Researcher: The target is a lipocalin-like domain-containing protein from Sordariomycetes.

Target sequence: MRADNIIQALAGTYMLLNTSTTLNGVPVPDEAYGSNPSGQLIYTASGFMSATITSTDPEDRPENLTFPPAEGQSDADWANVAKHALCYAGPFSINPAVPLTETSGGVFHGPLTVAHVPSWVGRQQERNFTTYENGTLLLISSRRDGGNEGRLWWKRID

Starting minibinder: DDLDESEKEFVKRLIKNMLKRQKRQFKNNPEGFKEFLKRFKSRGFSEDYFDDFDEDDFDDFDN

Computed backbone of the complex, before any changes:
Amino acid sequence: MRADNIIQALAGTYMLLNTSTTLNGVPVPDEAYGSNPSGQLIYTASGFMSATITSTDPEDRPENLTFPPAEGQSDADWANVAKHALCYAGPFSINPAVPLTETSGGVFHGPLTVAHVPSWVGRQQERNFTTYENGTLLLISSRRDGGNEGRLWWKRID
Amino acid sequence: DDLDESEKEFVKRLIKNMLKRQKRQFKNNPEGFKEFLKRFKSRGFSEDYFDDFDEDDFDDFDN
Repeated sequence: MRADNIIQALAGTYMLLNTSTTLNGVPVPDEAYGSNPSGQLIYTASGFMSATITSTDPEDRPENLTFPPAEGQSDADWANVAKHALCYAGPFSINPAVPLTETSGGVFHGPLTVAHVPSWVGRQQERNFTTYENGTLLLISSRRDGGNEGRLWWKRID
Repeated sequence: DDLDESEKEFVKRLIKNMLKRQKRQFKNNPEGFKEFLKRFKSRGFSEDYFDDFDEDDFDDFDN
């Protein structure tokens, strides 16, 4: 497989379908995204990516906030919004340490040029991907030390 | 990696739930949701996931 061909195949816009997290194979709640997250993932043919994910649970999304923030708005409400949203962007590339097929492999997201979590800027994240249904369905997964695994299902919309 | 029939049904449920979620997120702009849905269905009509649906079934999706 050639990395260029896979980058071209991944390029597109995806809507988040679902997230799940396991700890040592046991399902655990997703404290950040809640039960009903919404998001978009964009990969470009030029090797860049952007991801935005938010909770849609009403308790995580107070509707009385404005941007820019007005005086009198609660710091605790803004912290709650921030704790249940994630965004980052930067280049992406194929991870050569993971076997690459027409439908599976590894990617790096980064080095991130912008990230909601400040310490992530300039760093990268490792993900595995699998595509299904001729590339219209995308599974992104991650594995960390200590047995945590995250799985995000994405549906291509373009 | 192709999906088996059980996995296809699971994914179909995820797509339906995402569409319900988007409908609720568009609560103050129903015309905007209809335009989103038309664009989504146009892309999705090339896929076998929606064999059991037509446009009218999405109007009943929120039951």

Modeller: None of these binders has been made or assayed, so all structures and binding effects are predictions.

Researcher: The first design is R21Y/R43W/E47L/Y49R. Binder R21, in helix 1, hydrogen-bonds to the backbone of target L17 and P37. Binder loop residue R43 rests on target I157 and D158, Y49 rests on target E133, and E47 has no stable partner. Does binding get worse or better?

Modeller: Worse, the predictions say, so the starting binder remains the template, the best design so far. No reliable bound arrangement emerges. Tyrosine may fail to replace arginine's hydrogen bonds at 21, but no change is isolated.

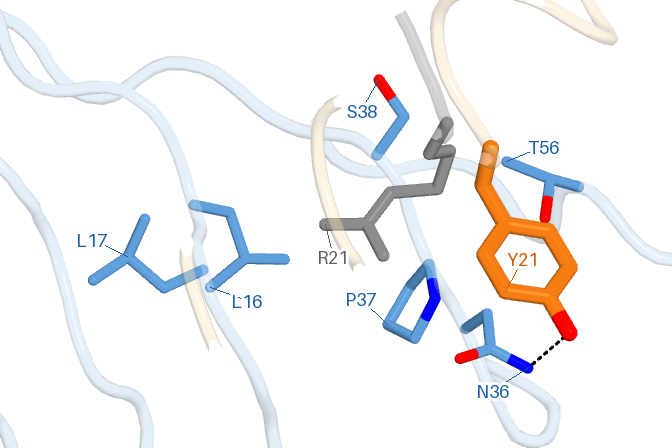
R21Y near target L17, N36, P37 and T56, with the old side chain gray, the new one orange and target residues blue. Dashes in these pictures mark polar contacts in a single prediction; a bond that most other predictions lack is treated as absent in the text.

Researcher: Does I15R/R21G improve affinity? Besides R21, it replaces binder I15, which lies against target L17 and K155.

Modeller: No, predicted affinity drops, and the binder's placement is uncertain. Plausibly, arginine brings charge to a hydrophobic contact, while glycine removes hydrogen bonds and loosens the helix.

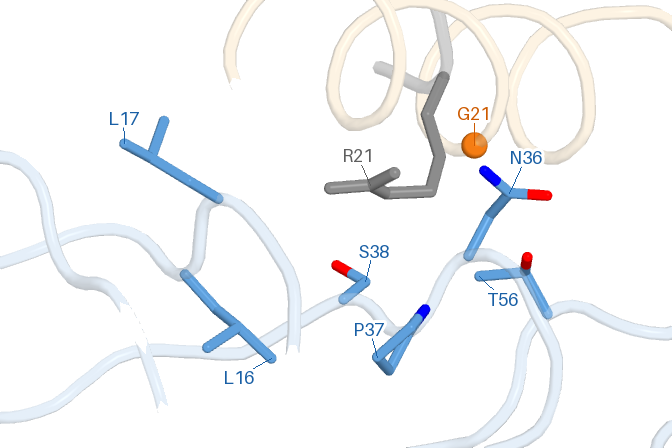
R21G near target L17, N36, P37 and T56.

Researcher: R43H/E47D changes the binder's arginine beside target I157 and D158, and its unpartnered glutamate. Does that weaken or strengthen association?

Modeller: Neither, as modelled, so the template stays. H43 still touches target D158 and hydrogen-bonds to the I157 backbone, which may compensate. Binder D47 remains unpartnered.

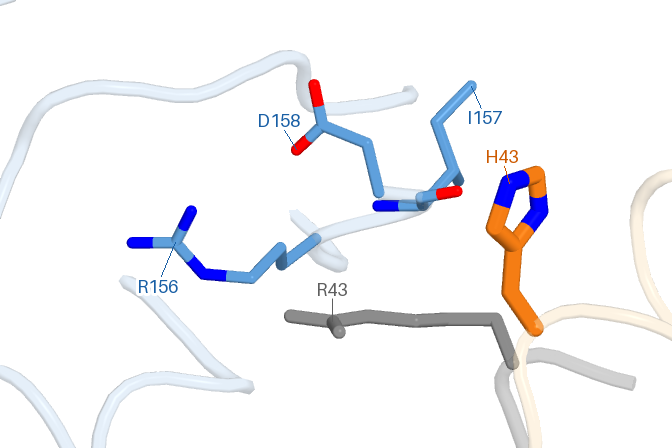
R43H beside target R156, I157 and D158.

Researcher: In the binder's loops, L3 leans on target Y132 and K27 forms a salt bridge with target E63. Does L3K/K27L keep, gain or lose binding?

Modeller: It is expected to lose a great deal, and no convincing complex forms. Each change probably removes the chemistry its partner suits: a hydrocarbon for the aromatic ring, a positive charge for the carboxylate.

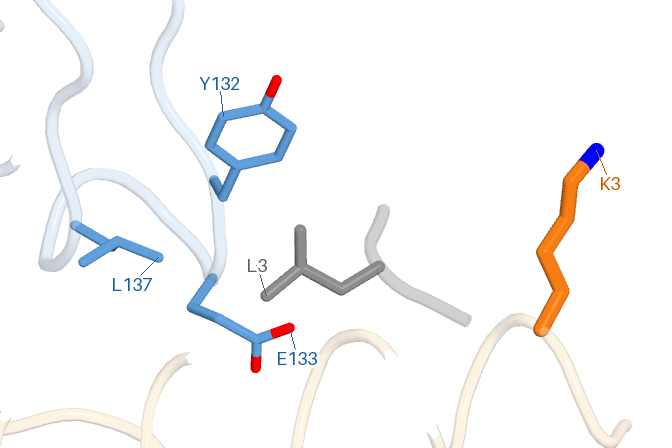
L3K, laid onto the earlier design's pose, near target Y132, E133 and L137.

Researcher: Binder M18, in helix 1, touches target M15 and L17. Is binding worse or better with M18I/R43H?

Modeller: Most likely worse, with no dependable placement predicted. R43H is tolerated alongside E47D, so suspicion falls on isoleucine, whose branching near the backbone may fit poorly at 18.

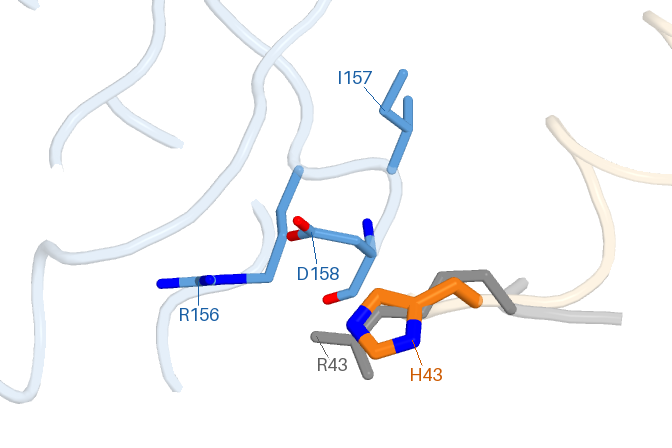
R43H near target R156, I157 and D158.

Researcher: Binder N17, in helix 1, and N28, in the following loop, have no lasting target contacts. Does N17K/N28K improve affinity?

Modeller: Yes, predicted affinity improves, and this becomes the template. Neither lysine holds the target, so their contacts don't explain it. Elsewhere, binder F10 meets target W153, F40's backbone bonds to target K155, and R43 bonds to target N134's backbone, while Q22 loses its bond to target S38.

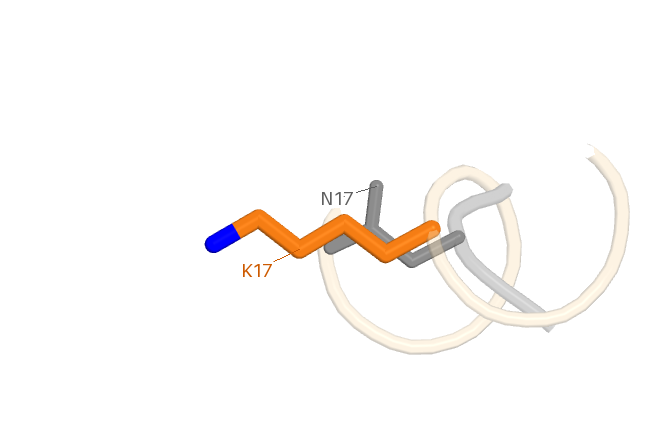
N17K, with no target residue close enough to draw.

Researcher: Binder L14, in helix 1, sits against target N18 and W153, while D59, in helix 3, has no steady partner. Does L14I/D59L weaken or strengthen association?

Modeller: It strengthens it in the prediction, and both changes enter the template. I14 keeps those contacts and also reaches target L17, whereas L59 stays unengaged. Isoleucine's shape may suit this strand surface better, though neither change appears alone.

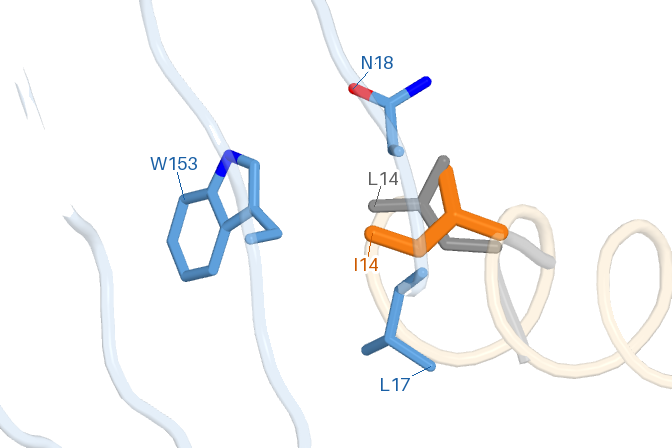
L14I against target L17, N18 and W153.

Researcher: L3A/I14Y replaces that isoleucine and the binder's leucine on target Y132. Is binding kept, gained or lost?

Modeller: A large loss is predicted, without a trustworthy bound structure. Tyrosine may be too bulky at 14, and alanine too short to cover target Y132.

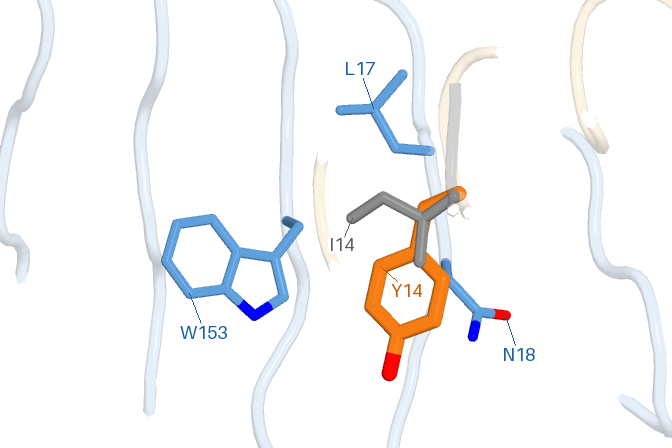
I14Y near target L17, N18 and W153.

Researcher: Binder R43 now hydrogen-bonds with target N134, T136 and K155 and lies along R156 to D158. Binder F45, in the same loop, touches target E133, T136, L137 and K155. Is R43W/F45Y worse or better?

Modeller: Far worse, by prediction. W43 engages only target I157, and Y45 only target K155, while binder F36 and F40 also lose contacts. Tryptophan probably cannot reproduce arginine's bonding, and tyrosine's hydroxyl may disturb a snug fit.

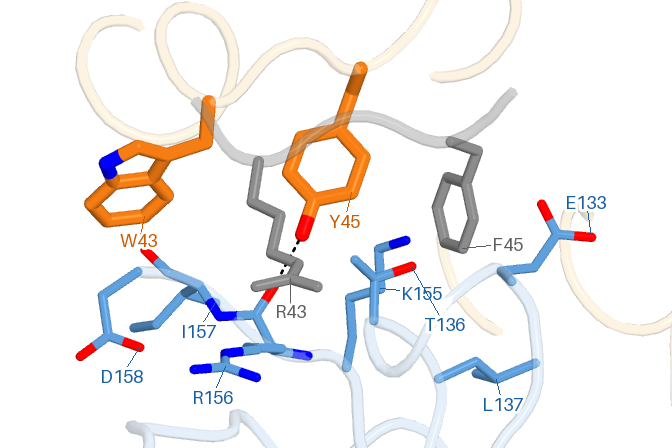
R43W/F45Y among target E133, T136, L137, K155 and I157.

Researcher: Binder D4, in the opening loop, has no stable contact, and R39, in helix 2, grazes target I157. Does D4S/R39K improve affinity?

Modeller: No, computed affinity is steady and the template stands. S4 stays free and K39 still grazes, suggesting peripheral positions, although binder D1 settles against target T103.

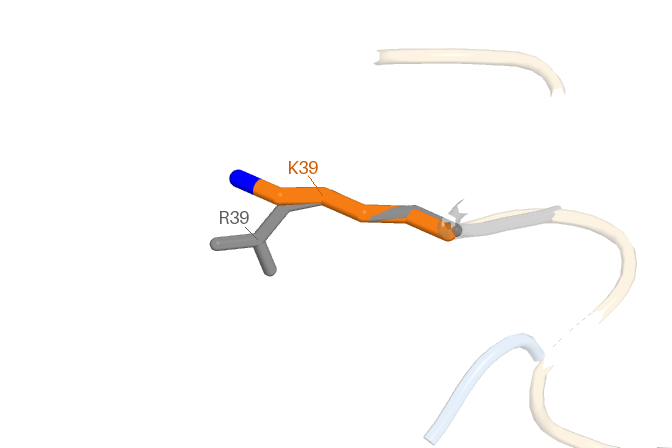
R39K, with no target residue near enough to draw.

Researcher: Binder R24, in helix 1, brushes target N36 and T56, and Y49 now only skims target E133. Does R24L/Y49H weaken or strengthen association?

Modeller: It is predicted to do neither, and isn't kept. Neither new residue holds the target, so those faint contacts probably contribute little.

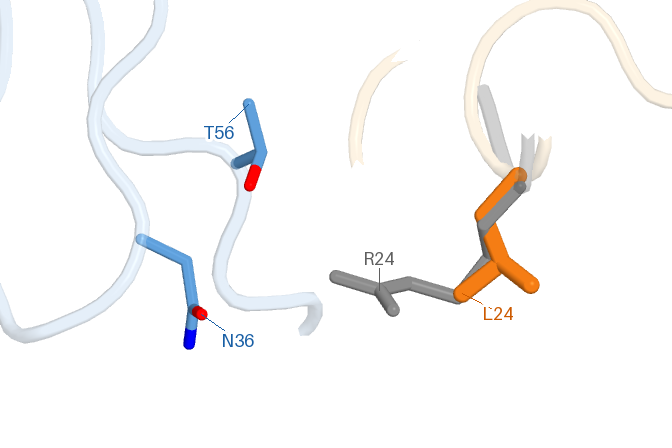
R24L near target N36 and T56.

Researcher: Next is D1P/M18A/Q25L/Y49K. Binder D1 lightly touches target T103, T131 and Y132, M18 rests on target L17, Q25 rests on target T56, and Y49 skims target E133. Does it keep, gain or lose binding?

Modeller: It is expected to gain, and becomes the template. P1 nestles against target T103, T130 and Y132, A18 and L25 retain their predecessors' partners, and K49 is free. Binder K17 reaches target N36, R21 shifts a backbone bond from target L17 to L16, and binder S42 and S46 lose hydrogen bonds. Proline's nonpolar ring may suit its patch better than aspartate, but the credit can't be separated.

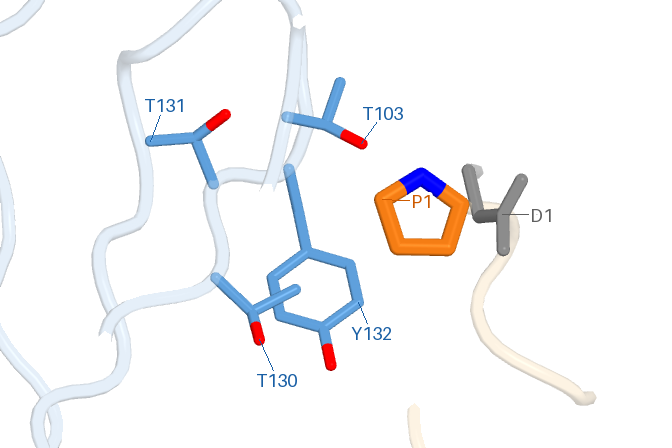
D1P beside target T103, T130, T131 and Y132.

Researcher: P1Y/L25T/F40I/R43E alters that proline and leucine, the bonded R43, and helix 2's F40, which contacts target M15 and K155. Worse or better?

Modeller: Much worse, in the model. Y1 gains backbone bonds with target T131 and E133, and T25 keeps target T56, but I40 shifts to target I157 and E43 disengages. Losing the arginine network is a plausible cause, perhaps with repulsion from target D158 and poorer packing at binder position 40.

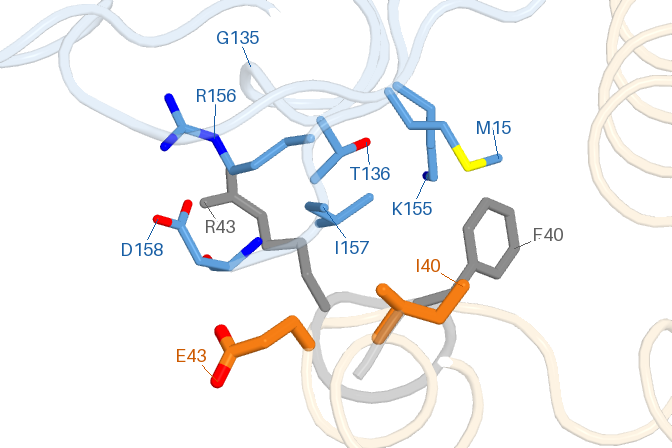
R43E/F40I near target M15, T136, K155, I157 and D158.

Researcher: Binder R39 and S42, in helix 2, both just reach target I157. Does R39K/S42G improve affinity?

Modeller: No, modelled affinity drops. K39 keeps its slight contact, G42 has none, and binder R43 loses its bonds to target N134, T136 and K155. Since R39K is tolerated alongside D4S, glycine's flexibility may be unsettling the neighbouring arginine.

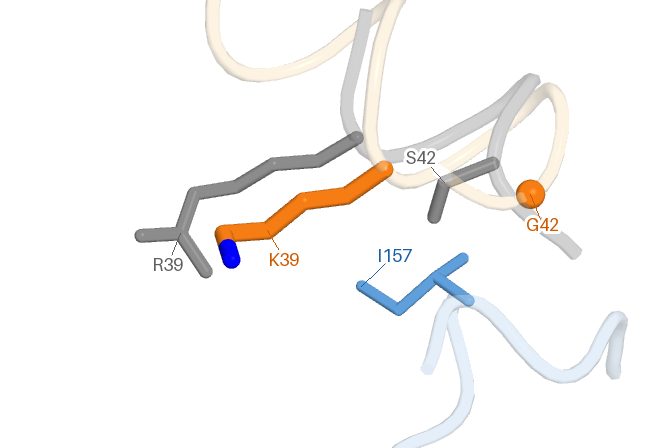
R39K/S42G near target I157.

Researcher: V11M/R43N changes that arginine and helix 1's V11, which touches target L137. Does association weaken or strengthen?

Modeller: It weakens, as computed. M11 adds target W153, and N43 touches target I157 and D158, bonding to the latter's backbone. However, the arginine's bonds vanish and binder F45 and F50 lose contacts. Asparagine may be too short to hold this loop in place.

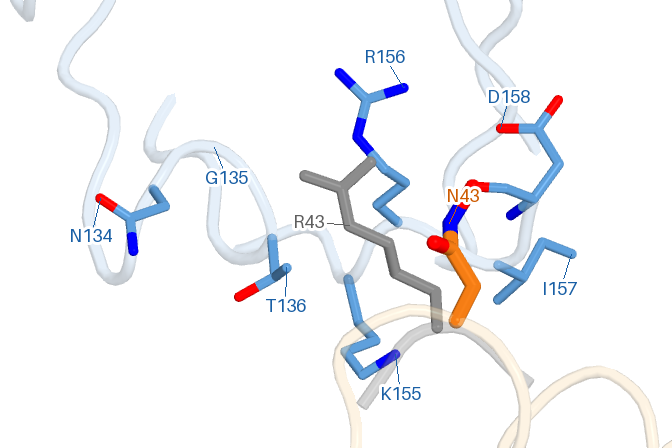
R43N near target N134, T136, K155, I157 and D158.

Researcher: P1D/I14L/A18M/R43H restores starting residues at the binder's contacts with target Y132, W153 and L17, and replaces the bonded arginine. Is binding kept, gained or lost?

Modeller: A heavy loss is expected. L14 keeps its partners and M18 adds target M15, but D1 merely grazes target E133, and H43 touches target I157 and D158 without hydrogen bonds. Losing proline's packing may hurt. Histidine, tolerated in the starting binder, may also cost more now that arginine has a network to lose.

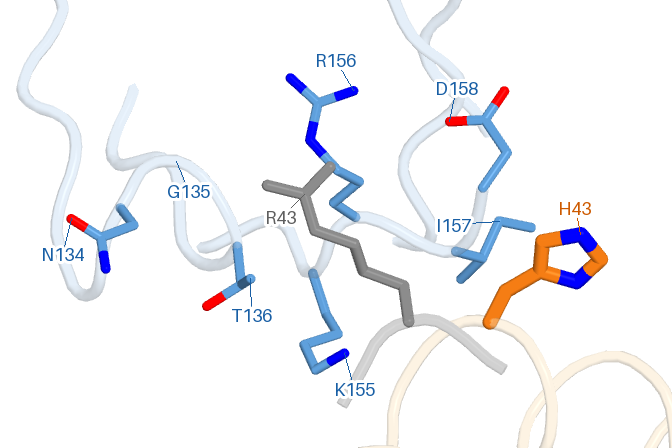
R43H near target N134, T136, K155, I157 and D158.

Researcher: R43N/D54K replaces the same arginine and a binder loop aspartate with no steady partner. Does binding get worse or better?

Modeller: Worse, the prediction suggests. K54 is free, N43 only rests on target I157 and D158, and binder F45 and F50 again lose contacts. The recurring pattern points to R43N.

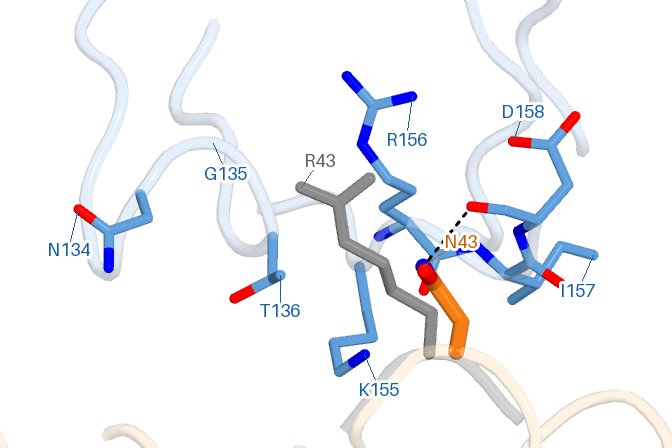
R43N beside target N134, T136, K155, I157 and D158.

Researcher: Binder R13, in helix 1, lacks a stable contact, and R39 grazes target I157. Does R13K/R39K improve affinity?

Modeller: No, predicted affinity holds steady, and the template stays. Contacts are unchanged, and lysine preserves the charge at these apparently peripheral sites.

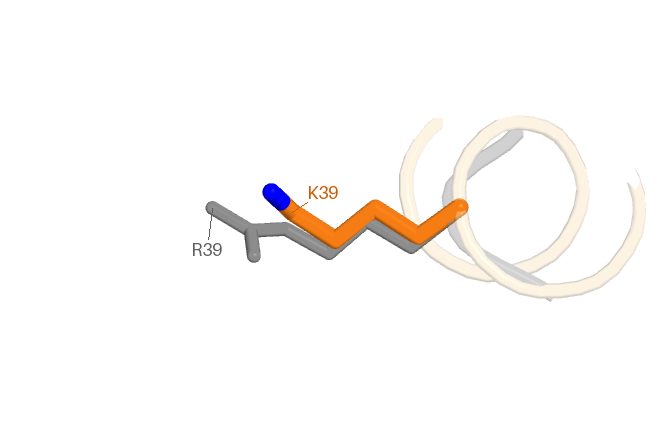
R39K, with no target residue within drawing distance.

Researcher: Which design is best overall?

Modeller: The template carrying D1P/L14I/N17K/M18A/Q25L/N28K/Y49K/D59L. It is predicted to bind far better than the starting binder, with a confidently modelled interface.

Final sequence: PDLDESEKEFVKRIIKKALKRQKRLFKKNPEGFKEFLKRFKSRGFSEDKFDDFDEDDFLDFDN

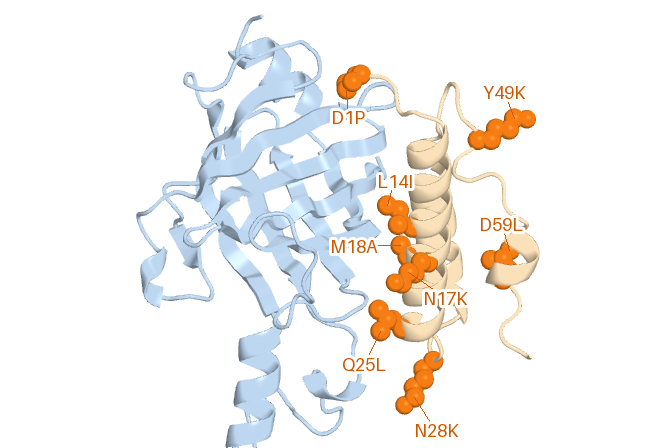
The final complex, with the target pale blue, the binder pale orange and side chains differing from the start as orange spheres.

Researcher: What does this target want from a binder?

Modeller: The predictions favor a hydrophobic face on helix 1, with binder F10, V11, I14, I15 and A18 covering target L17, L137 and W153. They favor nonpolar P1 and L3 against target Y132, and phenylalanines at binder 36, 40, 45 and 50 over target M15, K155 and the E133 region. Arginines provide the main polar anchors: binder R21 to the backbone of target L16 and P37, and binder R43 to target N134, T136 and K155.

Lysine is tolerated at binder 13 and 39. The predictions disfavor replacing R43 once its network forms, or putting glycine just before it. Designs also fare poorly when they replace R21 or L3, or carry arginine at 15, isoleucine at 18 or 40, or tyrosine at 14 or 45. Because the changes come in groups, each preference is an inference.